Researcher: The target is high mobility group protein B2 from Folsomia candida, possibly just one domain of it: MGKNTDPDAPKRPLSAFFLFSGEMRPKIRKENPGLSLGEMGKELGKRWASIDAASKKKYEKTAAAAKLEYQEKMAKYKGTKSSPAKGRRKIE

The starting binder is a nanobody, numbered sequentially and not by an antibody scheme: QVQLQESGGGLVQAGGSLRLSCAVSGIIFSSADLYWYRQAPGKQRELVAIIFNSGFIVYADSAKGRFTISRDNTKNTVYLQMDNLKPEDTAVYYCNALYGIDDYWGQGTQVTVSS

Predicted structure:
Amino acid sequence: MGKNTDPDAPKRPLSAFFLFSGEMRPKIRKENPGLSLGEMGKELGKRWASIDAASKKKYEKTAAAAKLEYQEKMAKYKGTKSSPAKGRRKIE
Amino acid sequence: QVQLQESGGGLVQAGGSLRLSCAVSGIIFSSADLYWYRQAPGKQRELVAIIFNSGFIVYADSAKGRFTISRDNTKNTVYLQMDNLKPEDTAVYYCNALYGIDDYWGQGTQVTVSS
């Protein structure tokens, strides 16, 4: 299965780390306004690696919900791509 | 001891608005992350909106541009302002609080959008 380039395809869901980064990046930038893009990435990765389980739970919960939404959208999308004539295949 | 009580649901015409409220007691509200979910008949419960204790907000795609989550830490209340309502928004709406590792759920409030 190659990469899907259909513009109507559902977008991939946000990961827990991406959600964490969205919340944290502005805070880190305020504390350290001179960080380069690469330095910011390293700082985000460091904080994520040391995050405690309780603090991490909100990002994992949110990412799980986004993944379920994506899976539902992908099933509908694949259903419209798999028209009755095209989607009926008998393999022996 | 922890209580989440939703209110503000009801019957509304398509294109209309409702404001849901969820009053929370028994935890330190300002430290909780607040969620709205909904569940339509025969469907899985789905995320609608989130507001973290930091003020960071996330919306599901179905809510973007039409729904607004907010919180008032002085009233221990989270809100969902729902505008331009559609029949597809008909569901039981649930308030959910994540406090440390514990999840707390309200009983839900019915929203019915007629065409």
């Amino acid at each position: 299965m190659g990469k899907n380039t259909d513009p109507d395809a559902p977008k991939r869901p946000l990961s827990a780390f991406f959600l964490f980064s969205g919340e944290m990046r502005p805070k880190i930038r305020k504390e350290n306004p001179g960080l380069s893009l690469g330095e910011m990435g390293k700082e985000l990765g460091k904080r994520w690696a040391s995050i405690d389980a309780a603090s991490k739970k909100k990002y994992e919960k949110t990412a799980a919900a986004a993944k379920l939404e994506y899976q539902e959208k992908m099933a509908k999308y694949k259903g419209t791509k798999s028209s009755p004539a095209k989607g009926r295949r008998k393999i022996e | 001891q922890v209580q989440l009580q939703e209110s503000g649901g009801g019957l509304v015409q398509a294109g209309g608005s409702l404001r849901l409220s969820c009053a929370v007691s028994g935890i330190i509200f300002s430290s909780a992350d607040l969620y709205w979910y909904r569940q339509a008949p025969g469907k899985q419960r789905e995320l609608v909106a989130i507001i973290f204790n930091s003020g960071f907000i996330v919306y599901a795609d179905s809510a973007k541009g039409r729904f607004t989550i907010s919180r008032d830490n002085t009233k221990n209340t989270v809100y969902l302002q729902m505008d331009n309502l559609k029949p597809e928004d008909t569901a039981v709406y649930y308030c959910n609080a994540l406090y440390g590792i514990d999840d707390y759920w309200g009983q839900g409030t019915q929203v019915t959008v007629s065409s």

Where does it sit?

Modeller: On a helical, lysine-rich surface that includes target Glu23, Lys57, Lys58, Lys61 and Thr62. All structures and outcomes here are computed, with nothing measured in a lab.

Researcher: Does mutating aspartate 33 to serine, in CDR1, make the binder less effective?

Modeller: Yes, it is predicted to be far less effective. Asp33 rests against target Lys58, and with serine no reliable pose emerges. Losing a negative charge beside that lysine may be the cause.

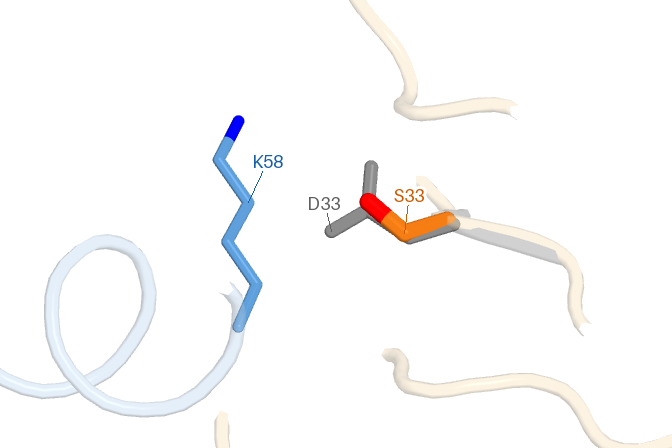
Aspartate 33 to serine beside target Lys58, with the old side chain gray, the new one orange and target residues blue. Here and below, any dashes link polar atoms that lie close in one sampled model; the discussion ignores those that don't recur across predictions.

Researcher: Does serine 54 to tyrosine, in CDR2, retain, exceed or fall short of the starting binding?

Modeller: It falls far short in the prediction. Ser54 hydrogen-bonds to target Glu23, whereas the variant cannot be placed with confidence. A large ring probably doesn't fit there.

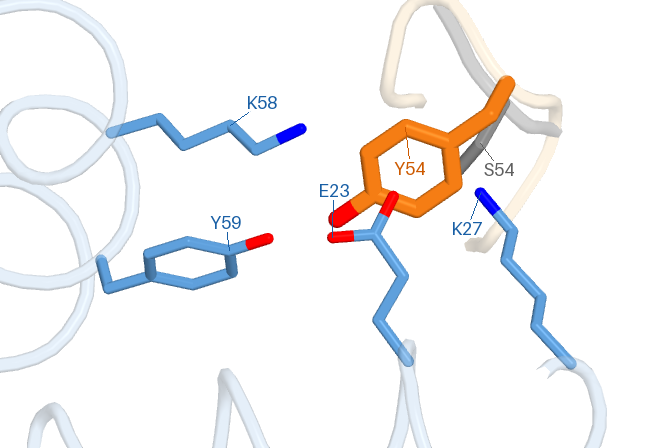
Serine 54 to tyrosine, laid onto the earlier pose, with target Glu23, Lys27, Lys58 and Tyr59.

Researcher: True or false: phenylalanine 56 to tryptophan, also in CDR2, weakens the binder.

Modeller: True, modelled binding is much weaker. Phe56 lies against target Gly22 and Glu23, and tryptophan leaves the docking uncertain. Glycine lets a flat ring approach a helix closely, but the larger ring may not sit as well.

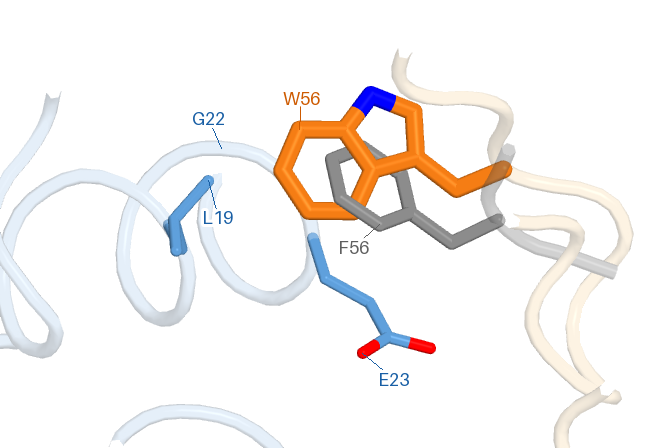
Phenylalanine 56 to tryptophan, with target Leu19, Gly22 and Glu23.

Researcher: Is the binder worse after aspartate 102 to alanine, in CDR3?

Modeller: No, it is predicted to bind better, and this becomes the best design so far. Neither residue has a lasting contact with the target, so contacts at that position don't explain the gain.

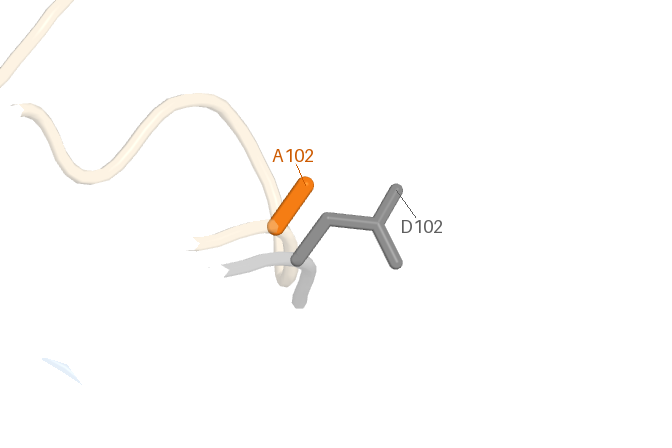
Aspartate 102 to alanine, with no target residue near enough to draw.

Researcher: With Ala102 kept, does asparagine 96 to leucine, in CDR3, make it less effective?

Modeller: Yes, expected binding drops sharply. Asn96 hydrogen-bonds to target Lys61, and the leucine design has no convincing pose. Leucine is similar in size but its side chain cannot accept that bond, which likely matters.

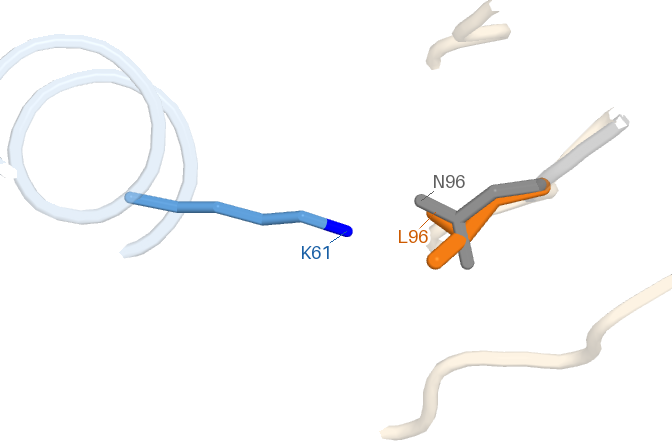
Asparagine 96 to leucine, laid onto the earlier pose, with target Lys61.

Researcher: How does phenylalanine 56 to asparagine compare with the best design so far?

Modeller: Its predicted binding falls far short. The ring over target Gly22 and Glu23 is gone, and so is any dependable pose. Since both a larger aromatic and a smaller polar residue fail, the spot seems to suit phenylalanine's shape.

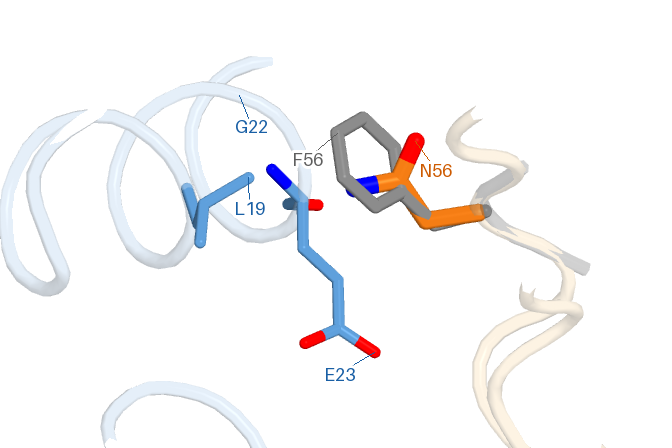
Phenylalanine 56 to asparagine, laid onto the earlier pose, with target Leu19, Gly22 and Glu23.

Researcher: True or false: asparagine 53 to glutamate, in CDR2, weakens binding.

Modeller: True, it is modelled as weaker. Asn53 only grazes target Glu23 and Lys58. With Glu53 the binder docks differently, forming a salt bridge to target Lys56 but approaching target Glu60, whose like charge may offset the benefit.

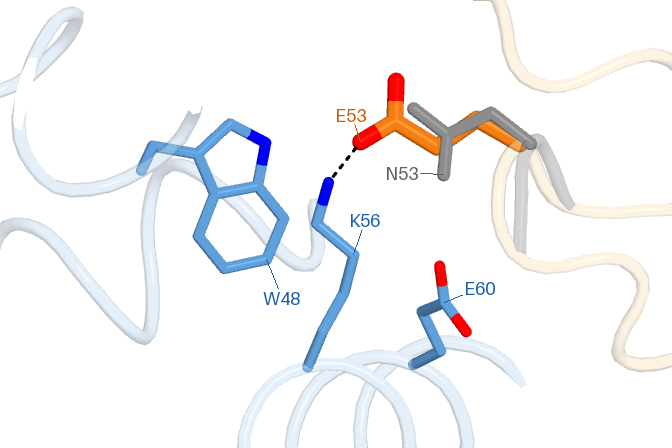
Asparagine 53 to glutamate, with the old binder laid onto the new pose, near target Trp48, Lys56 and Glu60.

Researcher: Is the binder worse after aspartate 33 to serine, now that it carries Ala102?

Modeller: Yes, it is predicted to bind worse. Here Asp33 both rests on target Lys58 and forms a salt bridge with it, while the short, neutral serine hardly reaches it. The lysine probably misses its acidic partner.

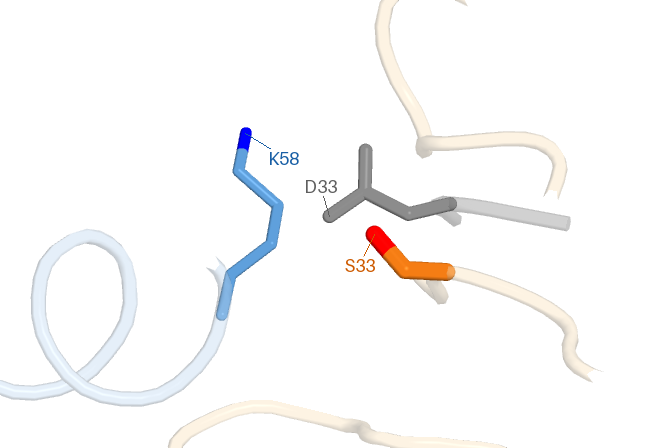
Aspartate 33 to serine, with target Lys58.

Researcher: Does combining aspartate 33 to serine, asparagine 53 to glutamate and, in CDR3, isoleucine 101 to tyrosine make it less effective?

Modeller: No, it is predicted to be more effective, and all three mutations carry forward. Ser33 only brushes target Lys58, but Glu53 now supplies the salt bridge, despite lying near the like charge of target Glu23. Ile101 touched target Ala54 and made a backbone hydrogen bond to target Lys57; Tyr101 covers target Ala53 and Ala54 and bonds to the latter's backbone. Binder Tyr35 also gains a hydrogen bond to the backbone of target Lys58.

Two of these mutations hurt alone, so they may compensate for each other by handing over the salt bridge. Tyr101 is never tried alone, and no single mutation can take the credit.

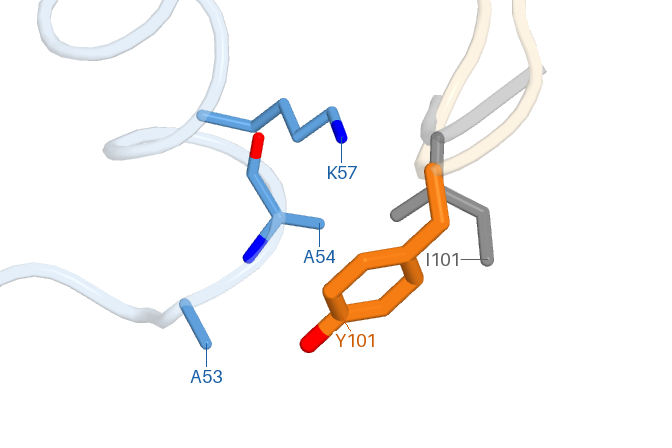
Isoleucine 101 to tyrosine, with target Ala53, Ala54 and Lys57.

Researcher: Does tyrosine 35 to tryptophan, in CDR1, match, exceed or fall short of that design?

Modeller: It falls far short in computed binding. Tyr35 leans on target Lys61 and hydrogen-bonds to target Thr62 and the Lys58 backbone. Tryptophan yields no trustworthy pose, plausibly because it is bulkier and lacks the hydroxyl.

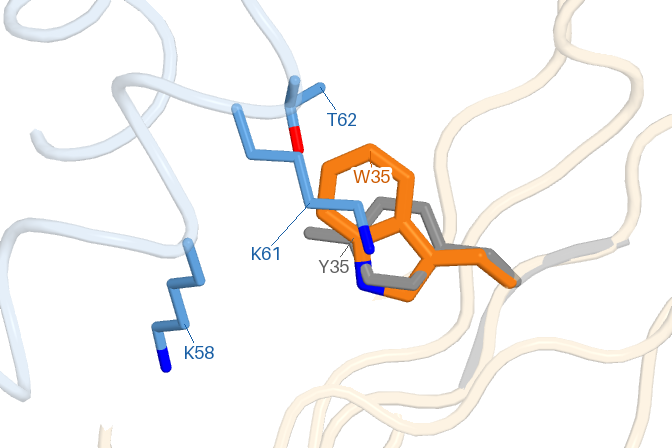
Tyrosine 35 to tryptophan, laid onto the earlier pose, with target Lys58, Lys61 and Thr62.

Researcher: True or false: tyrosine 99 to arginine, in CDR3, weakens the binder.

Modeller: False, predicted binding strengthens, and Arg99 stays. Neither residue engages the target steadily, though neighbouring binder Leu98 gains contact with target Lys61. The effect may be indirect, through the loop's shape.

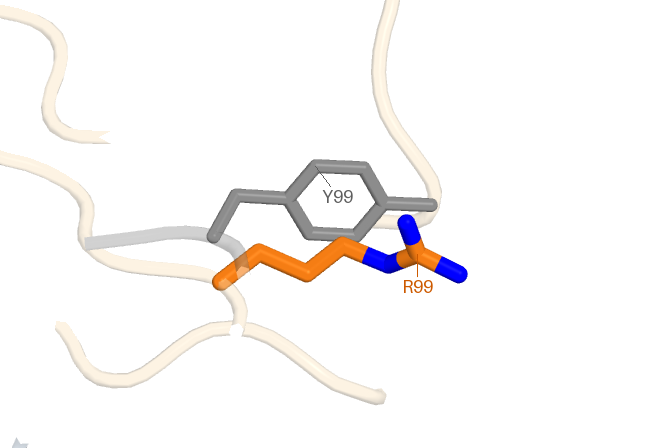
Tyrosine 99 to arginine, with no target residue near enough to draw.

Researcher: Is it a worse binder after isoleucine 50 to valine, in CDR2?

Modeller: No, it is modelled to bind better and becomes the best design so far. Ile50 presses on target Thr62, which the shorter valine only skims. Binder Val58 now reaches Thr62 and binder Asp61 gains a backbone hydrogen bond to target Glu69, while binder Leu98 loses target Lys61. Removing a methyl group may let the surfaces settle differently.

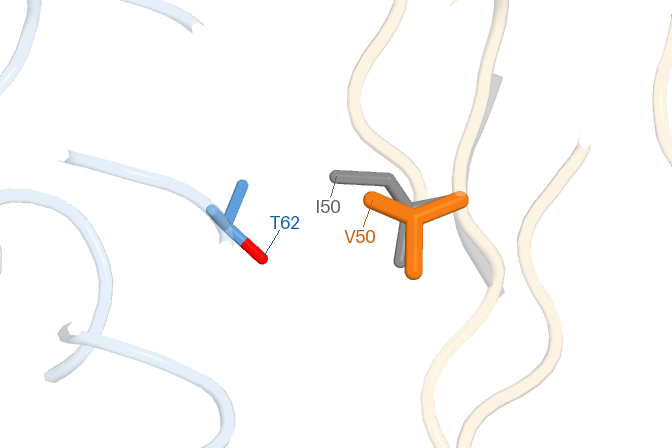
Isoleucine 50 to valine, with target Thr62.

Researcher: Does tyrosine 35 to leucine make it less effective?

Modeller: Yes, far less, by prediction. Leucine can neither make tyrosine's hydrogen bonds to target Lys58 and Thr62 nor lay a ring along Lys61, and the complex becomes uncertain. Hydrophobicity alone appears insufficient.

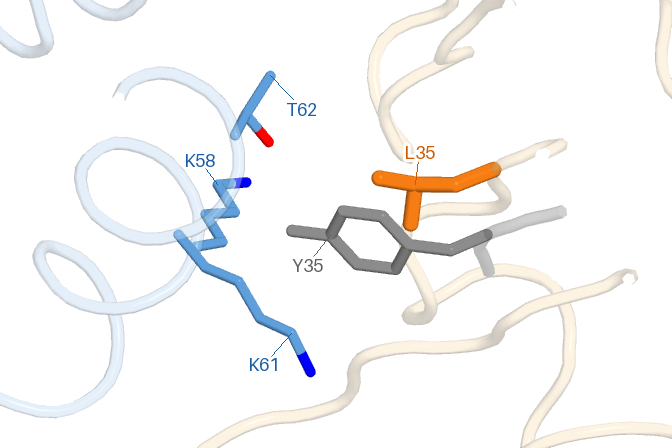
Tyrosine 35 to leucine, with target Lys58, Lys61 and Thr62.

Researcher: Does isoleucine 28 to threonine, in CDR1, retain, exceed or fall short of the best binding so far?

Modeller: It retains about the same predicted binding, which fits a position with no stable target contact before or after. The mutation is not kept.

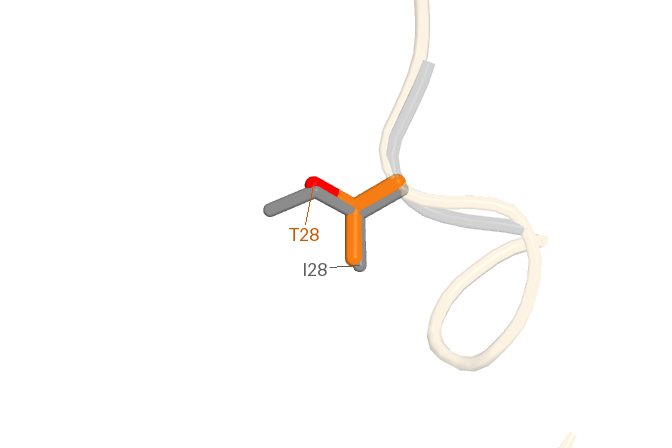
Isoleucine 28 to threonine, with no target residue near enough to draw.

Researcher: True or false: glutamate 53 to methionine weakens the binder.

Modeller: True, expected binding is far weaker, with no clear pose. Methionine removes the like charge near target Glu23 but also the salt bridge to target Lys58. With serine at binder position 33, that bridge probably has no substitute.

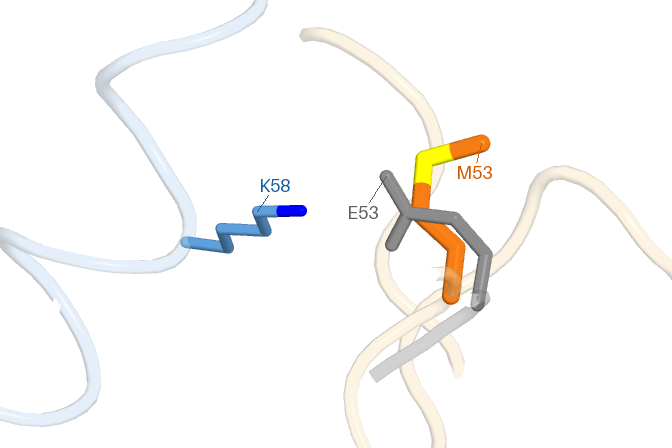
Glutamate 53 to methionine, laid onto the earlier pose, with target Lys58.

Researcher: Is the binder worse after tyrosine 35 to glutamine?

Modeller: Yes, it is predicted to bind much worse. Gln35 scarcely meets target Lys61 and loses the hydrogen bonds to target Lys58 and Thr62. Binder Ser33 gains contact with target Lys58, and binder Phe52 with target Glu23, but apparently too little to compensate. Polarity without tyrosine's ring and reach seems inadequate too.

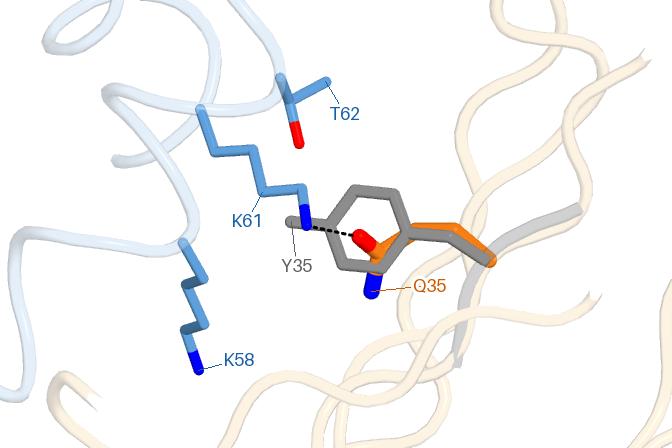
Tyrosine 35 to glutamine, with target Lys58, Lys61 and Thr62.

Researcher: Which design is best overall?

Modeller: The one carrying Ser33, Val50, Glu53, Arg99, Tyr101 and Ala102. It is predicted to bind far better than the start, with a confidently modelled interface. Its sequence is: QVQLQESGGGLVQAGGSLRLSCAVSGIIFSSASLYWYRQAPGKQRELVAVIFESGFIVYADSAKGRFTISRDNTKNTVYLQMDNLKPEDTAVYYCNALRGYADYWGQGTQVTVSS

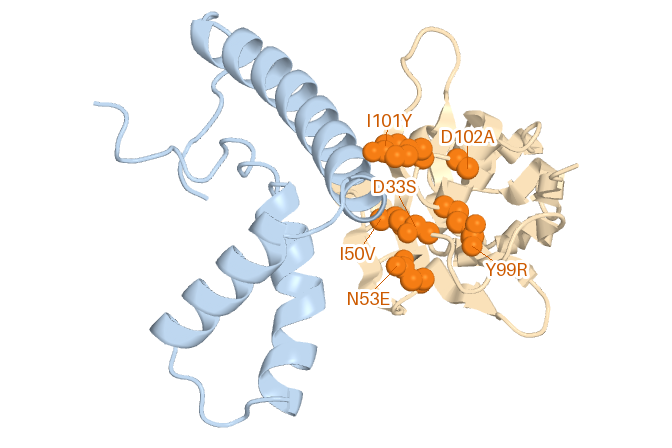
The whole final complex, with the target pale blue, the binder pale orange and the side chains that differ from the start as orange spheres.

Researcher: What does this target want from a binder?

Modeller: The predictions favor acidic and polar partners for its lysines: binder Glu53 for target Lys58, and binder Asn96 and Asp103 for target Lys61. They favor tyrosine at binder position 35 for both ring and hydroxyl, a small hydrogen-bonding serine at 54 against target Glu23, and phenylalanine at 56 over target Gly22. Valine is preferred to isoleucine at 50, and Arg99 and Ala102 help without steady contact.

Binder Tyr37, Leu47, Phe52, Val58, Leu98 and Tyr101 supply further packing, and binder Asp61 pairs with target Lys73, though these, like Asp103, are not tested individually. The predictions argue against bulkier rings at 35, 54 or 56, removing the rings at 35 or 56, losing the hydrogen bond at 96, or leaving target Lys58 without an acidic partner.